# A nanobody against adenosylcobinamide kinase/guanylyltransferase

The target was the bifunctional adenosylcobinamide kinase/adenosylcobinamide-phosphate guanylyltransferase from Eubacteriales, an enzyme of vitamin B12 biosynthesis. The site considered here was a largely helical stretch that also took in a short strand and some loops.

Target sequence: MVLVTGPFCSGKKTFVREWKGWTQEQLAKHAVWDVQKLAEQAQDLEALCRELSEHDVIIITETGAGVVPIDARERHAREQAGRLGCLLAAKASCVVRVYCGIPTVIKGELE

Starting nanobody (VHH): QVQLVESGGGLVQAGGSLRLSCTASGRDSDIRNFAWFRQAPGKEREFLATVFWRFGVTYYMDSVKGRFTISRDKGKNTVYLQMDSLKPEDTAVYYCTARIGGSRIFRYWGQGTQVTVSS

Folding the sequences together gives this model.
């Protein structure tokens, strides 16, 4: 599985569609995106990670930059998203970070 | 294997609502998520929404967010698409689909149900 990471609005879905030559239907069949939102609600991040890793491409938005929220629920959500990102990156054969529309391979190789 | 049967399609006036249902049957019980797609004549099939079966988490395309709601009833093995504020451009065949454990794609598809929105 390939993990695609990067900030909000960095062009992650566009990169995946262009890289794979996927239609919207193929993207929806083979990929999952915005998975950081799933981490907020999950009781078992390892189970979530295993289920998500069944997809060919996983897209996660980086949420750990900026001011630490005062609200405990928001802090928990950011911590959970960060942990999910680490679990996914450990399982991924390739990790790509997209910033300002520019992909950089940070683990493995793109095929 | 899993069989998916859609229902609830029909003719509705613009501004109206419809609720689509998709019931799963069969002995393959390891469903990971359901999704709704639609296809208008002469257009590419379009992803609309998905629900993760175990976690209950939902995703929507921006084109339908706020108007369409996907939900599930695990007791009935049924997923729903509530469609509100319908527009003529929502006219399409709507498909239910499912992905199971060990599969990287949506493997099972329903026959489709027609939704027609008149002005």
């Amino acid at each position: 599985m390939v993990l695609v990471t990067g900030p909000f609005c960095s062009g992650k879905k566009t990169f995946v569609r262009e890289w794979k030559g996927w239609t919207q239907e193929q993207l929806a069949k083979h990929a999952v995106w915005d998975v950081q939102k799933l981490a907020e609600q999950a009781q078992d991040l390892e189970a979530l990670c295993r289920e998500l890793s069944e997809h060919d491409v996983i897209i996660i938005t980086e949420t750990g930059a900026g001011v630490v929220p005062i609200d405990a629920r928001e802090r928990h959500a950011r911590e959970q998203a960060g942990r999910l990102g680490c679990l996914l990156a450990a399982k991924a054969s390739c990790v790509v970070r997209v910033y300002c529309g520019i992909p950089t391979v940070i683990k493995g190789e793109l095929e | 294997q899993v069989q998916l049967v859609e229902s609830g399609g029909g003719l509705v006036q613009a501004g109206g609502s419809l609720r689509l249902s998709c019931t799963a049957s069969g002995r393959d019980s390891d469903i990971r998520n359901f999704a709704w797609f639609r296809q208008a004549p002469g257009k590419e099939r379009e992803f609309l929404a998905t629900v993760f079966w175990r976690f209950g988490v939902t995703y929507y395309m921006d084109s339908v967010k706020g108007r369409f709601t996907i939900s599930r009833d695990k007791g009935k093995n049924t997923v729903y698409l509530q469609m509100d504020s319908l527009k003529p451009e929502d006219t399409a065949v709507y498909y239910c689909t499912a992905r199971i454990g060990g599969s990287r794609i949506f493997r099972y598809w329903g026959q489709g149900t027609q939704v027609t929105v008149s002005s």

Structures and effects on binding all came from prediction, so they are presumably reasonable guesses, not measurements. Residues are numbered sequentially along each chain, without an antibody numbering scheme. In each round, a script made one or two replacements in the best nanobody so far, the running best, and the result was compared with it.

## The binder's CDR2 and CDR3

Round 1 combined F to V at position 52, in CDR2, with R to Y at position 104, in CDR3, and the variant was predicted to bind worse. The first replacement removed an aromatic ring and the second a positive charge. Neither the start nor the variant had a reliable placement on the target, so contacts could not explain the difference.

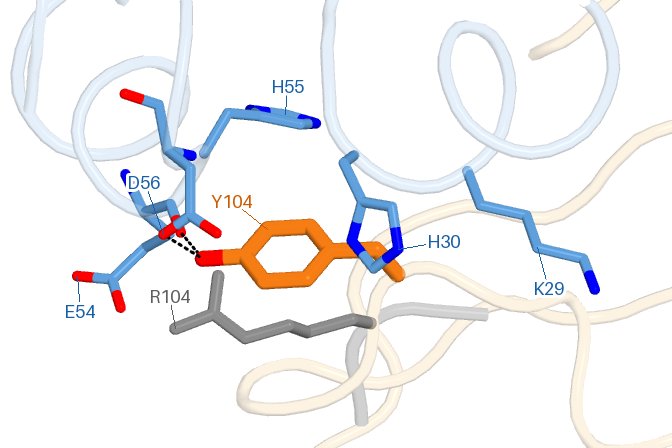
R to Y at position 104 near target K29, H30 and D56, with the old side chain gray, the new one orange and target residues blue. Dashes in these pictures mark polar contacts in a single prediction; the description keeps to bonds found in a majority of the models.

Round 2 tried F to W at position 106, in CDR3, and predicted binding was worse. The ring grew larger, but the binding mode stayed uncertain, leaving no evidence for a particular clash.

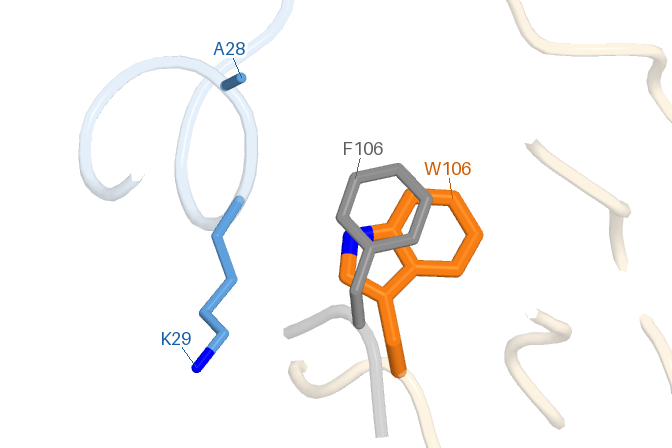
F to W at position 106, with target A28 and K29.

With R to H at position 99, also in CDR3, round 3 was predicted to bind worse. Histidine is shorter than arginine and usually neutral, though again there were no trustworthy contacts to interpret. The start remained the running best.

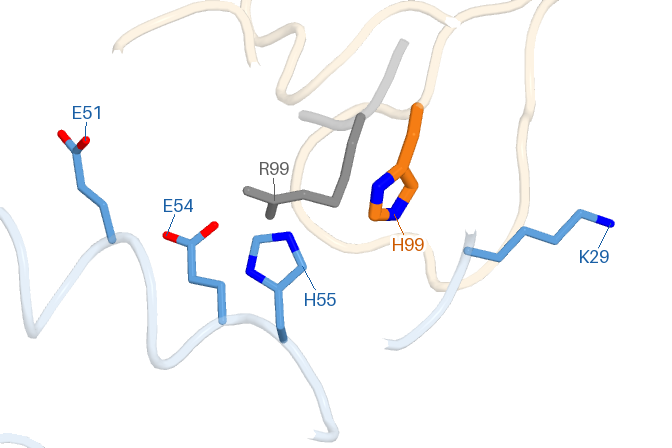
R to H at position 99, with target K29, E51, E54 and H55.

Round 4 paired F to Y at position 52 with I to T at position 105, and the modelled interface improved greatly. A well-defined pose appeared. Binder Y52 packed against target L38 and L52 and hydrogen-bonded to H55, while binder T105 lay against target H30 and hydrogen-bonded to the backbone of K29.

Both new side chains offer a hydroxyl on a partly nonpolar body, which plausibly suited a surface mixing polar and hydrophobic groups. Neither could take the credit alone, and both were carried forward.

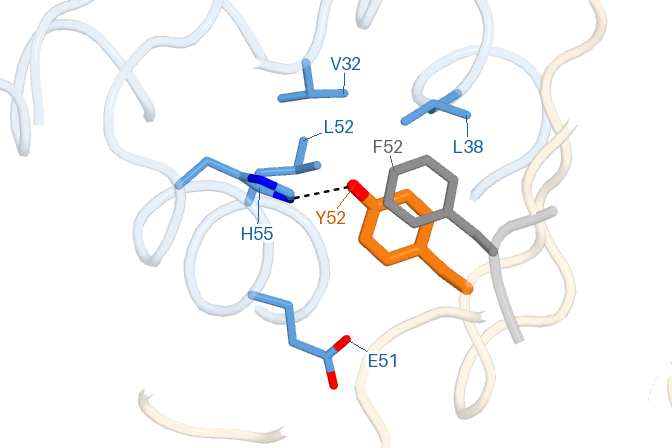
F to Y at position 52, with target L38, L52 and H55.

## The surface around target L38 and H55

In round 5, V to L at position 57, in CDR2, made the modelled interface deteriorate sharply. Valine had rested against target L38, Q41 and A42, whereas leucine reached only L38. Binder Y52 also lost L38, and framework F37 lost target A28. In this sequence, the longer side chain apparently disturbed the seating of the wider binding face.

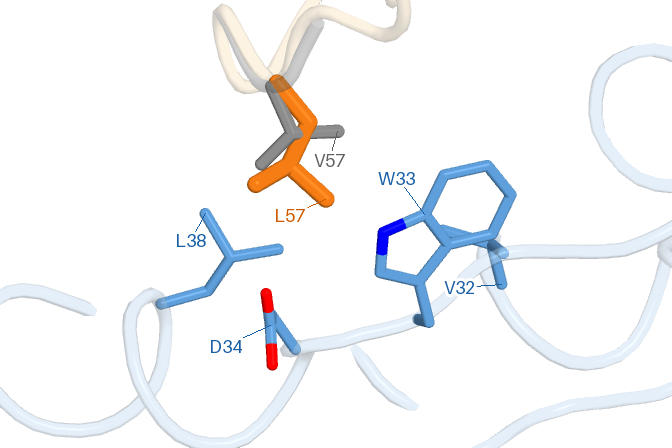
V to L at position 57, with target W33, D34 and L38.

Round 6 made two replacements, R to Q at position 32 in CDR1 and Y to H at position 52, and was predicted to bind much worse. The pose became unreliable. Glutamine could not reproduce the salt bridge from binder R32 to target E54, and histidine offered the target's leucines a smaller, more polar ring. Either change might have been responsible.

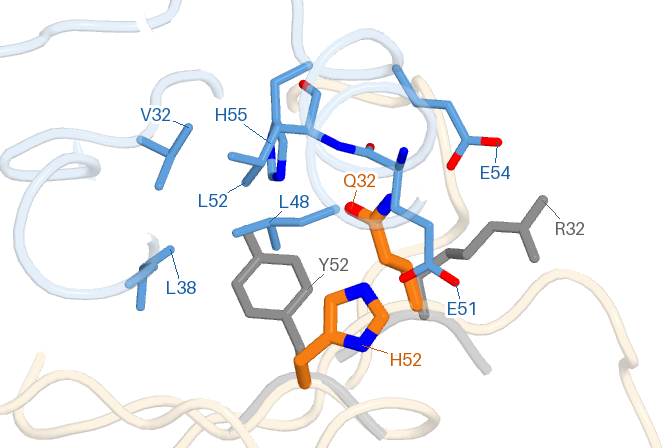
Y to H at position 52 and R to Q at position 32, overlaid on the earlier pose with target L38, L52, E54 and H55.

## CDR3 beside target K29

For round 7, S to I at position 103 came with F to W at position 106, and the modelled interface deteriorated badly, leaving no dependable pose. Binder S103 had only grazed target E54, and binder F106 had grazed A28 and K29. Such light contacts explained little, although the added bulk may have been hard to accommodate.

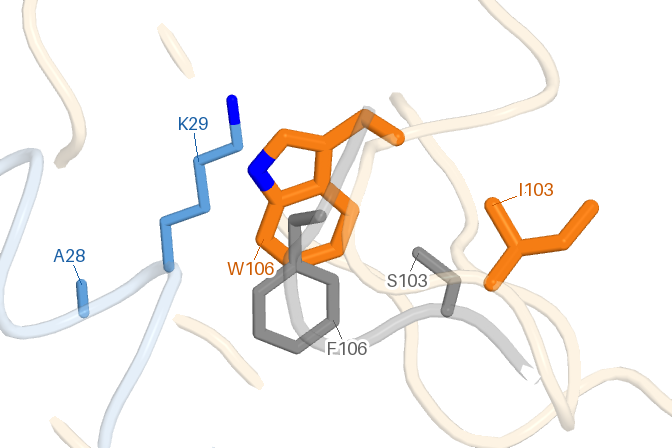
F to W at position 106 and S to I at position 103, with target A28 and K29.

T to Y at position 105 and F to E at position 106 left round 8 predicted to bind far worse. The model could no longer place the binder with confidence. A large ring had replaced the compact threonine against target K29 and H30, perhaps crowding them. Glutamate might have attracted K29, but any such benefit did not rescue the pair.

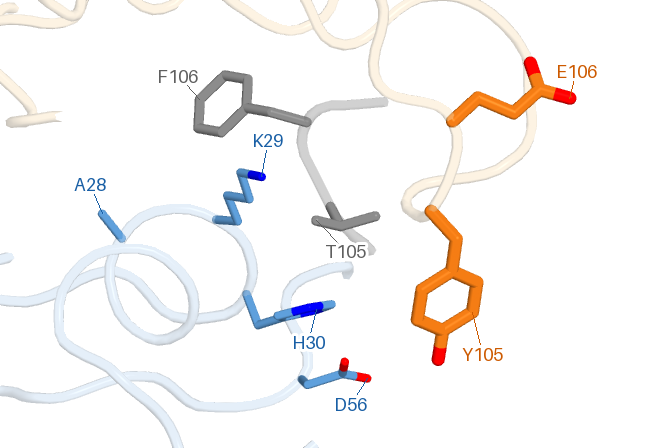
T to Y at position 105 and F to E at position 106, overlaid on the earlier pose with target A28, K29 and H30.

## The flanks of CDR2

Round 9 brought F to L at position 55 and Y to A at position 59, and the modelled interface improved. Binder L55 kept the phenylalanine's packing on target A47 and L48 but let go of E51. Binder Y59 had hydrogen-bonded to target W33 and D34 and packed on D34 and K37, while alanine merely brushed L38.

Elsewhere, binder R99 lost a hydrogen bond to target H55, but the framework gained a backbone hydrogen bond from R45 to target E25 and a salt bridge from D62 to target K37. Trimming two aromatic side chains may have let the framework settle against the target. Both replacements entered the running best.

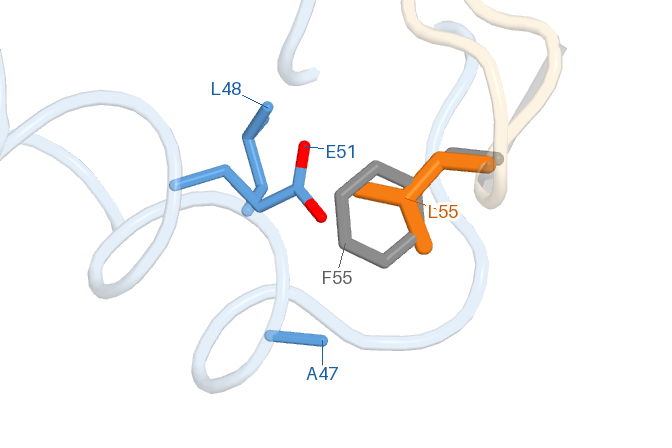
F to L at position 55, with target A47, L48 and E51.

Round 10, with Y to E at position 52 and G to S at position 102, was predicted to bind much worse and had no clear pose. Glutamate replaced the ring on target L38 and L52 with a negative charge, probably a poor match for leucines. Binder G102 had barely met target E54, but losing glycine's flexibility could also have affected CDR3.

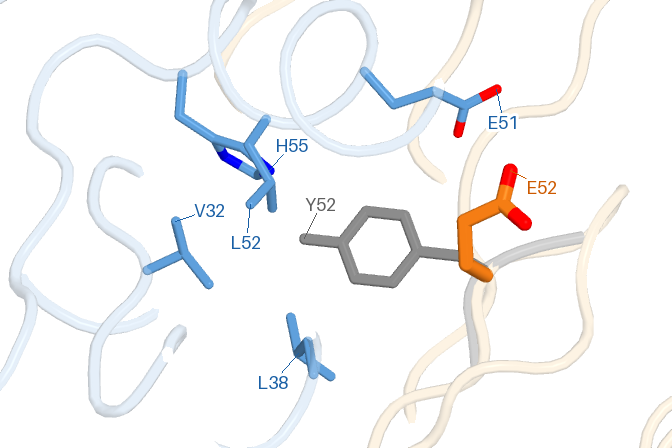
Y to E at position 52, overlaid on the earlier pose with target L38, E51, L52 and H55.

## Around target D56, H30 and Q41

In round 11, R to E at position 104 accompanied T to K at position 105, and the modelled interface deteriorated severely. Binder R104 had formed a salt bridge with target D56, so glutamate would have turned attraction into repulsion. Lysine at 105 put a long, positive side chain where threonine had met target K29 and H30. Both mismatches could have contributed to the loss of a defined pose.

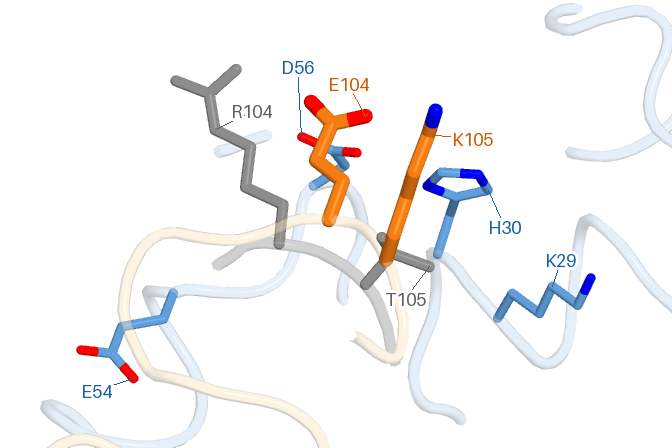
R to E at position 104 and T to K at position 105, overlaid on the earlier pose with target K29, H30 and D56.

Round 12 tested V to K at position 57 with R to K at position 104, and predicted binding was far worse. No convincing pose survived. Position 57 had packed on target L38, Q41 and A42, an unpromising place for a charge. Lysine at 104 kept the charge that had paired with target D56 but lacked arginine's reach and flat, hydrogen-bonding tip. Their effects could not be separated.

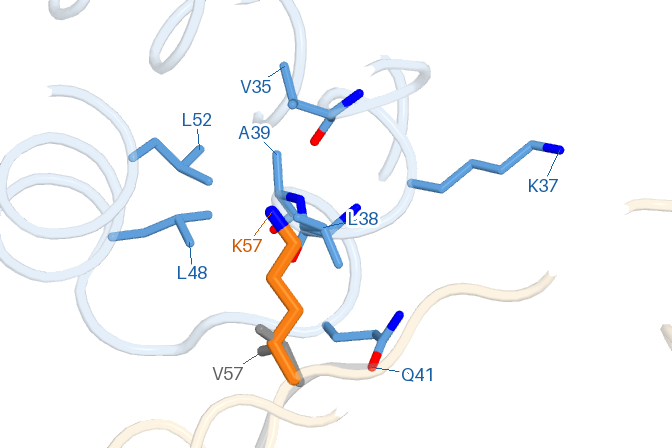
V to K at position 57, overlaid on the earlier pose with target L38, Q41 and L48.

Round 13 joined V to L at position 57 with T to A at position 105, and the modelled interface held steady. Binder L57 kept target Q41 and A42 and exchanged L38 for L48, while binder T58 lost a hydrogen bond to Q41. Alanine at 105 still touched target H30 but gave up the hydrogen bond to K29. A new backbone-to-backbone bond between binder F106 and target K29 may have compensated. Neither replacement was kept.

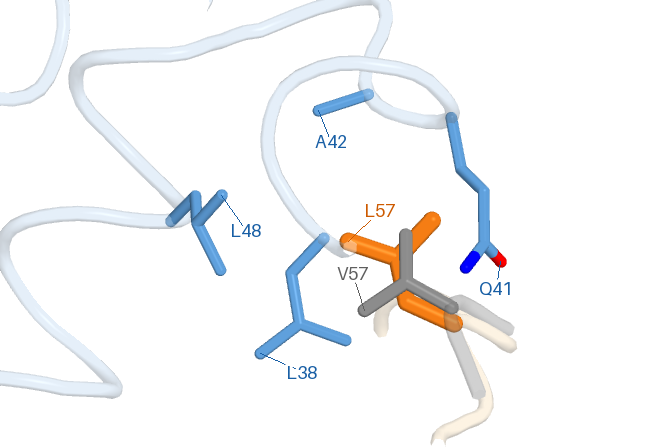
V to L at position 57, with target L38, Q41, A42 and L48.

Round 14 made V to L at position 57 alone, and predicted binding was about the same, so valine stayed. Leucine again traded target L38 for L48, and binder T58 again lost a bond to Q41. Comparison with round 13 suggested that the hydroxyl at 105 was dispensable here. Comparison with round 5 showed how much context mattered: the same replacement had been costly when the binder still carried F55 and Y59.

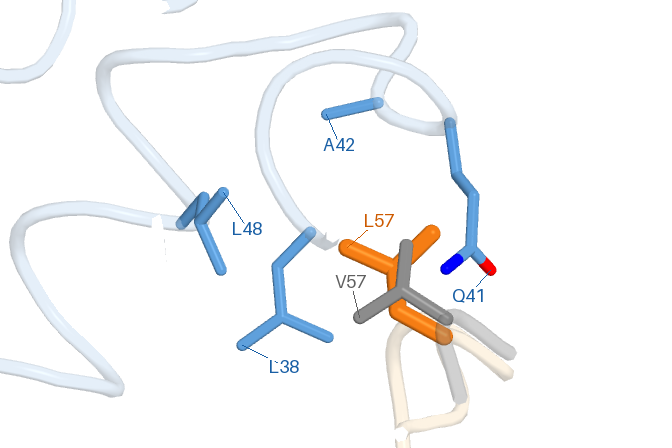
V to L at position 57, beside target L38, Q41, A42 and L48.

After R to K at position 99 and T to G at position 105 in round 15, the modelled interface deteriorated greatly. Binder R99 had made a salt bridge with target E54 and packed on H55. Lysine instead hydrogen-bonded to target H55 and the backbone of A28 and K29, while glycine at 105 lost H30 and scarcely reached K29. The whole pose shifted, and binder R32 lost its packing on target E54. New hydrogen bonds evidently did not make up for the disrupted arrangement.

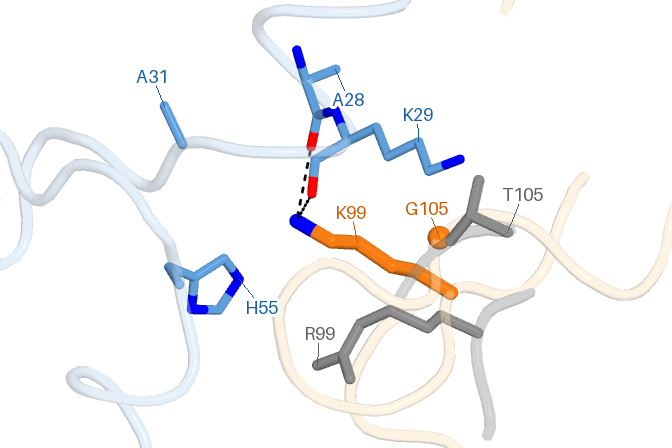
R to K at position 99 and T to G at position 105, overlaid in the new pose with target A28, K29 and H55.

## CDR2 across target D34 to L52

Round 16 introduced A to L at position 59, and the design was predicted to bind better. Where alanine had only brushed target L38, leucine packed against D34, K37 and L38. This lone replacement suggested that a medium-sized hydrophobic side chain filled useful space, since even charged residues such as lysine offer nonpolar stems to pack on. It became part of the running best.

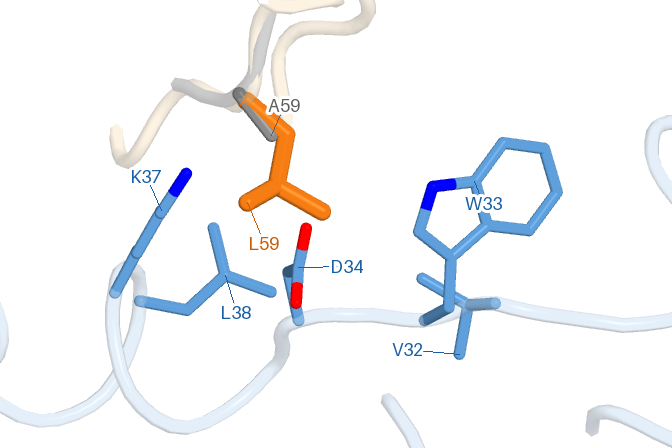
A to L at position 59, with target D34, K37 and L38.

Y to F at position 52 and G to R at position 56 left the modelled interface essentially unchanged in round 17. Phenylalanine kept target L38 and L52 and packed on H55 in place of the hydrogen bond, while binder R99 regained its bond to H55. Arginine at 56, like glycine, hardly touched target Q41. The ring at 52 therefore seemed more important than its hydroxyl in this setting. The pair was not adopted.

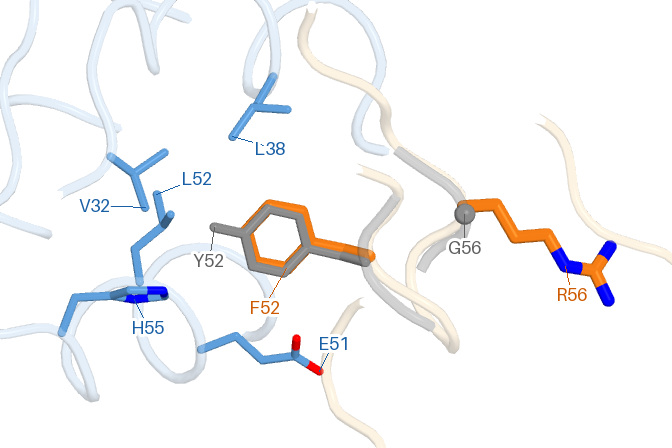
Y to F at position 52 and G to R at position 56, with target L38, L52 and H55.

Round 18 combined L to Y at position 55 with T to L at position 58 and was predicted to bind much worse. Binder Y55 left target A47, packed on L38, A42 and L48, and hydrogen-bonded to E51. Binder T58 had been hydrogen-bonded to target Q41, including through its backbone, but leucine made no lasting contact. Framework E44 also lost its hold on target T23, Q24 and E25. The larger ring, the lost bonds or both may have unseated the binder.

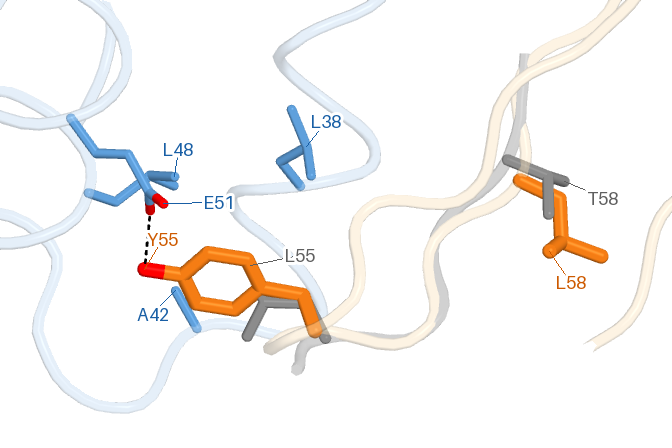
L to Y at position 55 and T to L at position 58, overlaid in the new pose with target L38, A42, L48 and E51.

In round 19, L to T at position 59 came with F to Y at position 106, and the modelled interface deteriorated. Threonine kept target L38 but lost D34 and K37, and binder D62 came close to the like-charged target D34. Tyrosine at 106 packed on target K29 as phenylalanine had. The contacts pointed toward position 59, although this pair did not isolate it.

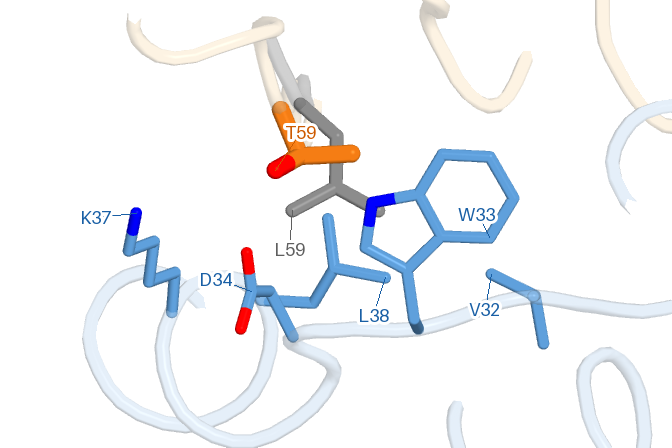
L to T at position 59, with target D34, K37 and L38.

## The whole interface

The overall best design came from round 16. It differed from the start by Y52, L55, L59 and T105, had a confident pose and was predicted to bind far better.

Final nanobody: QVQLVESGGGLVQAGGSLRLSCTASGRDSDIRNFAWFRQAPGKEREFLATVYWRLGVTLYMDSVKGRFTISRDKGKNTVYLQMDSLKPEDTAVYYCTARIGGSRTFRYWGQGTQVTVSS

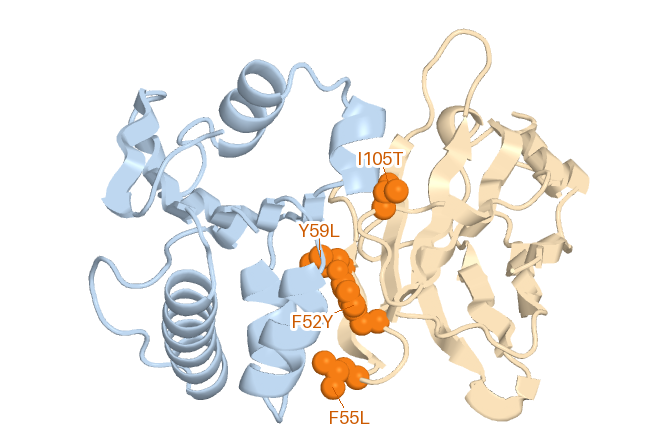
The final complex, with the target pale blue, the binder pale orange and side chains that differ from the start as orange spheres.

The predictions favored a hydrophobic CDR2 face over target L38, L48 and L52. It used an aromatic ring at binder position 52, leucine at 55, valine or, depending on its neighbours, leucine at 57, and leucine at 59, the only gain traced to a single replacement. Binder T58 added hydrogen bonds to target Q41.

Beside this face, the favored design placed arginines at 32 and 99 against target E54 and at 104 against D56. It had a small side chain at 105, threonine or alanine, against target H30, and phenylalanine at 106 against K29. The framework took part too, with F37 and F47 on target A28, F47 and M61 on W33, E44 and R45 around E25, and D62 paired with K37.

The predictions disfavored variants with a charge at 52 or 57, a replaced interface arginine, a large side chain or glycine at 105, tryptophan at 106, or tyrosine at 55 together with leucine at 58. Most of these warnings came from paired replacements, so they apply more firmly to the combinations than to any one residue.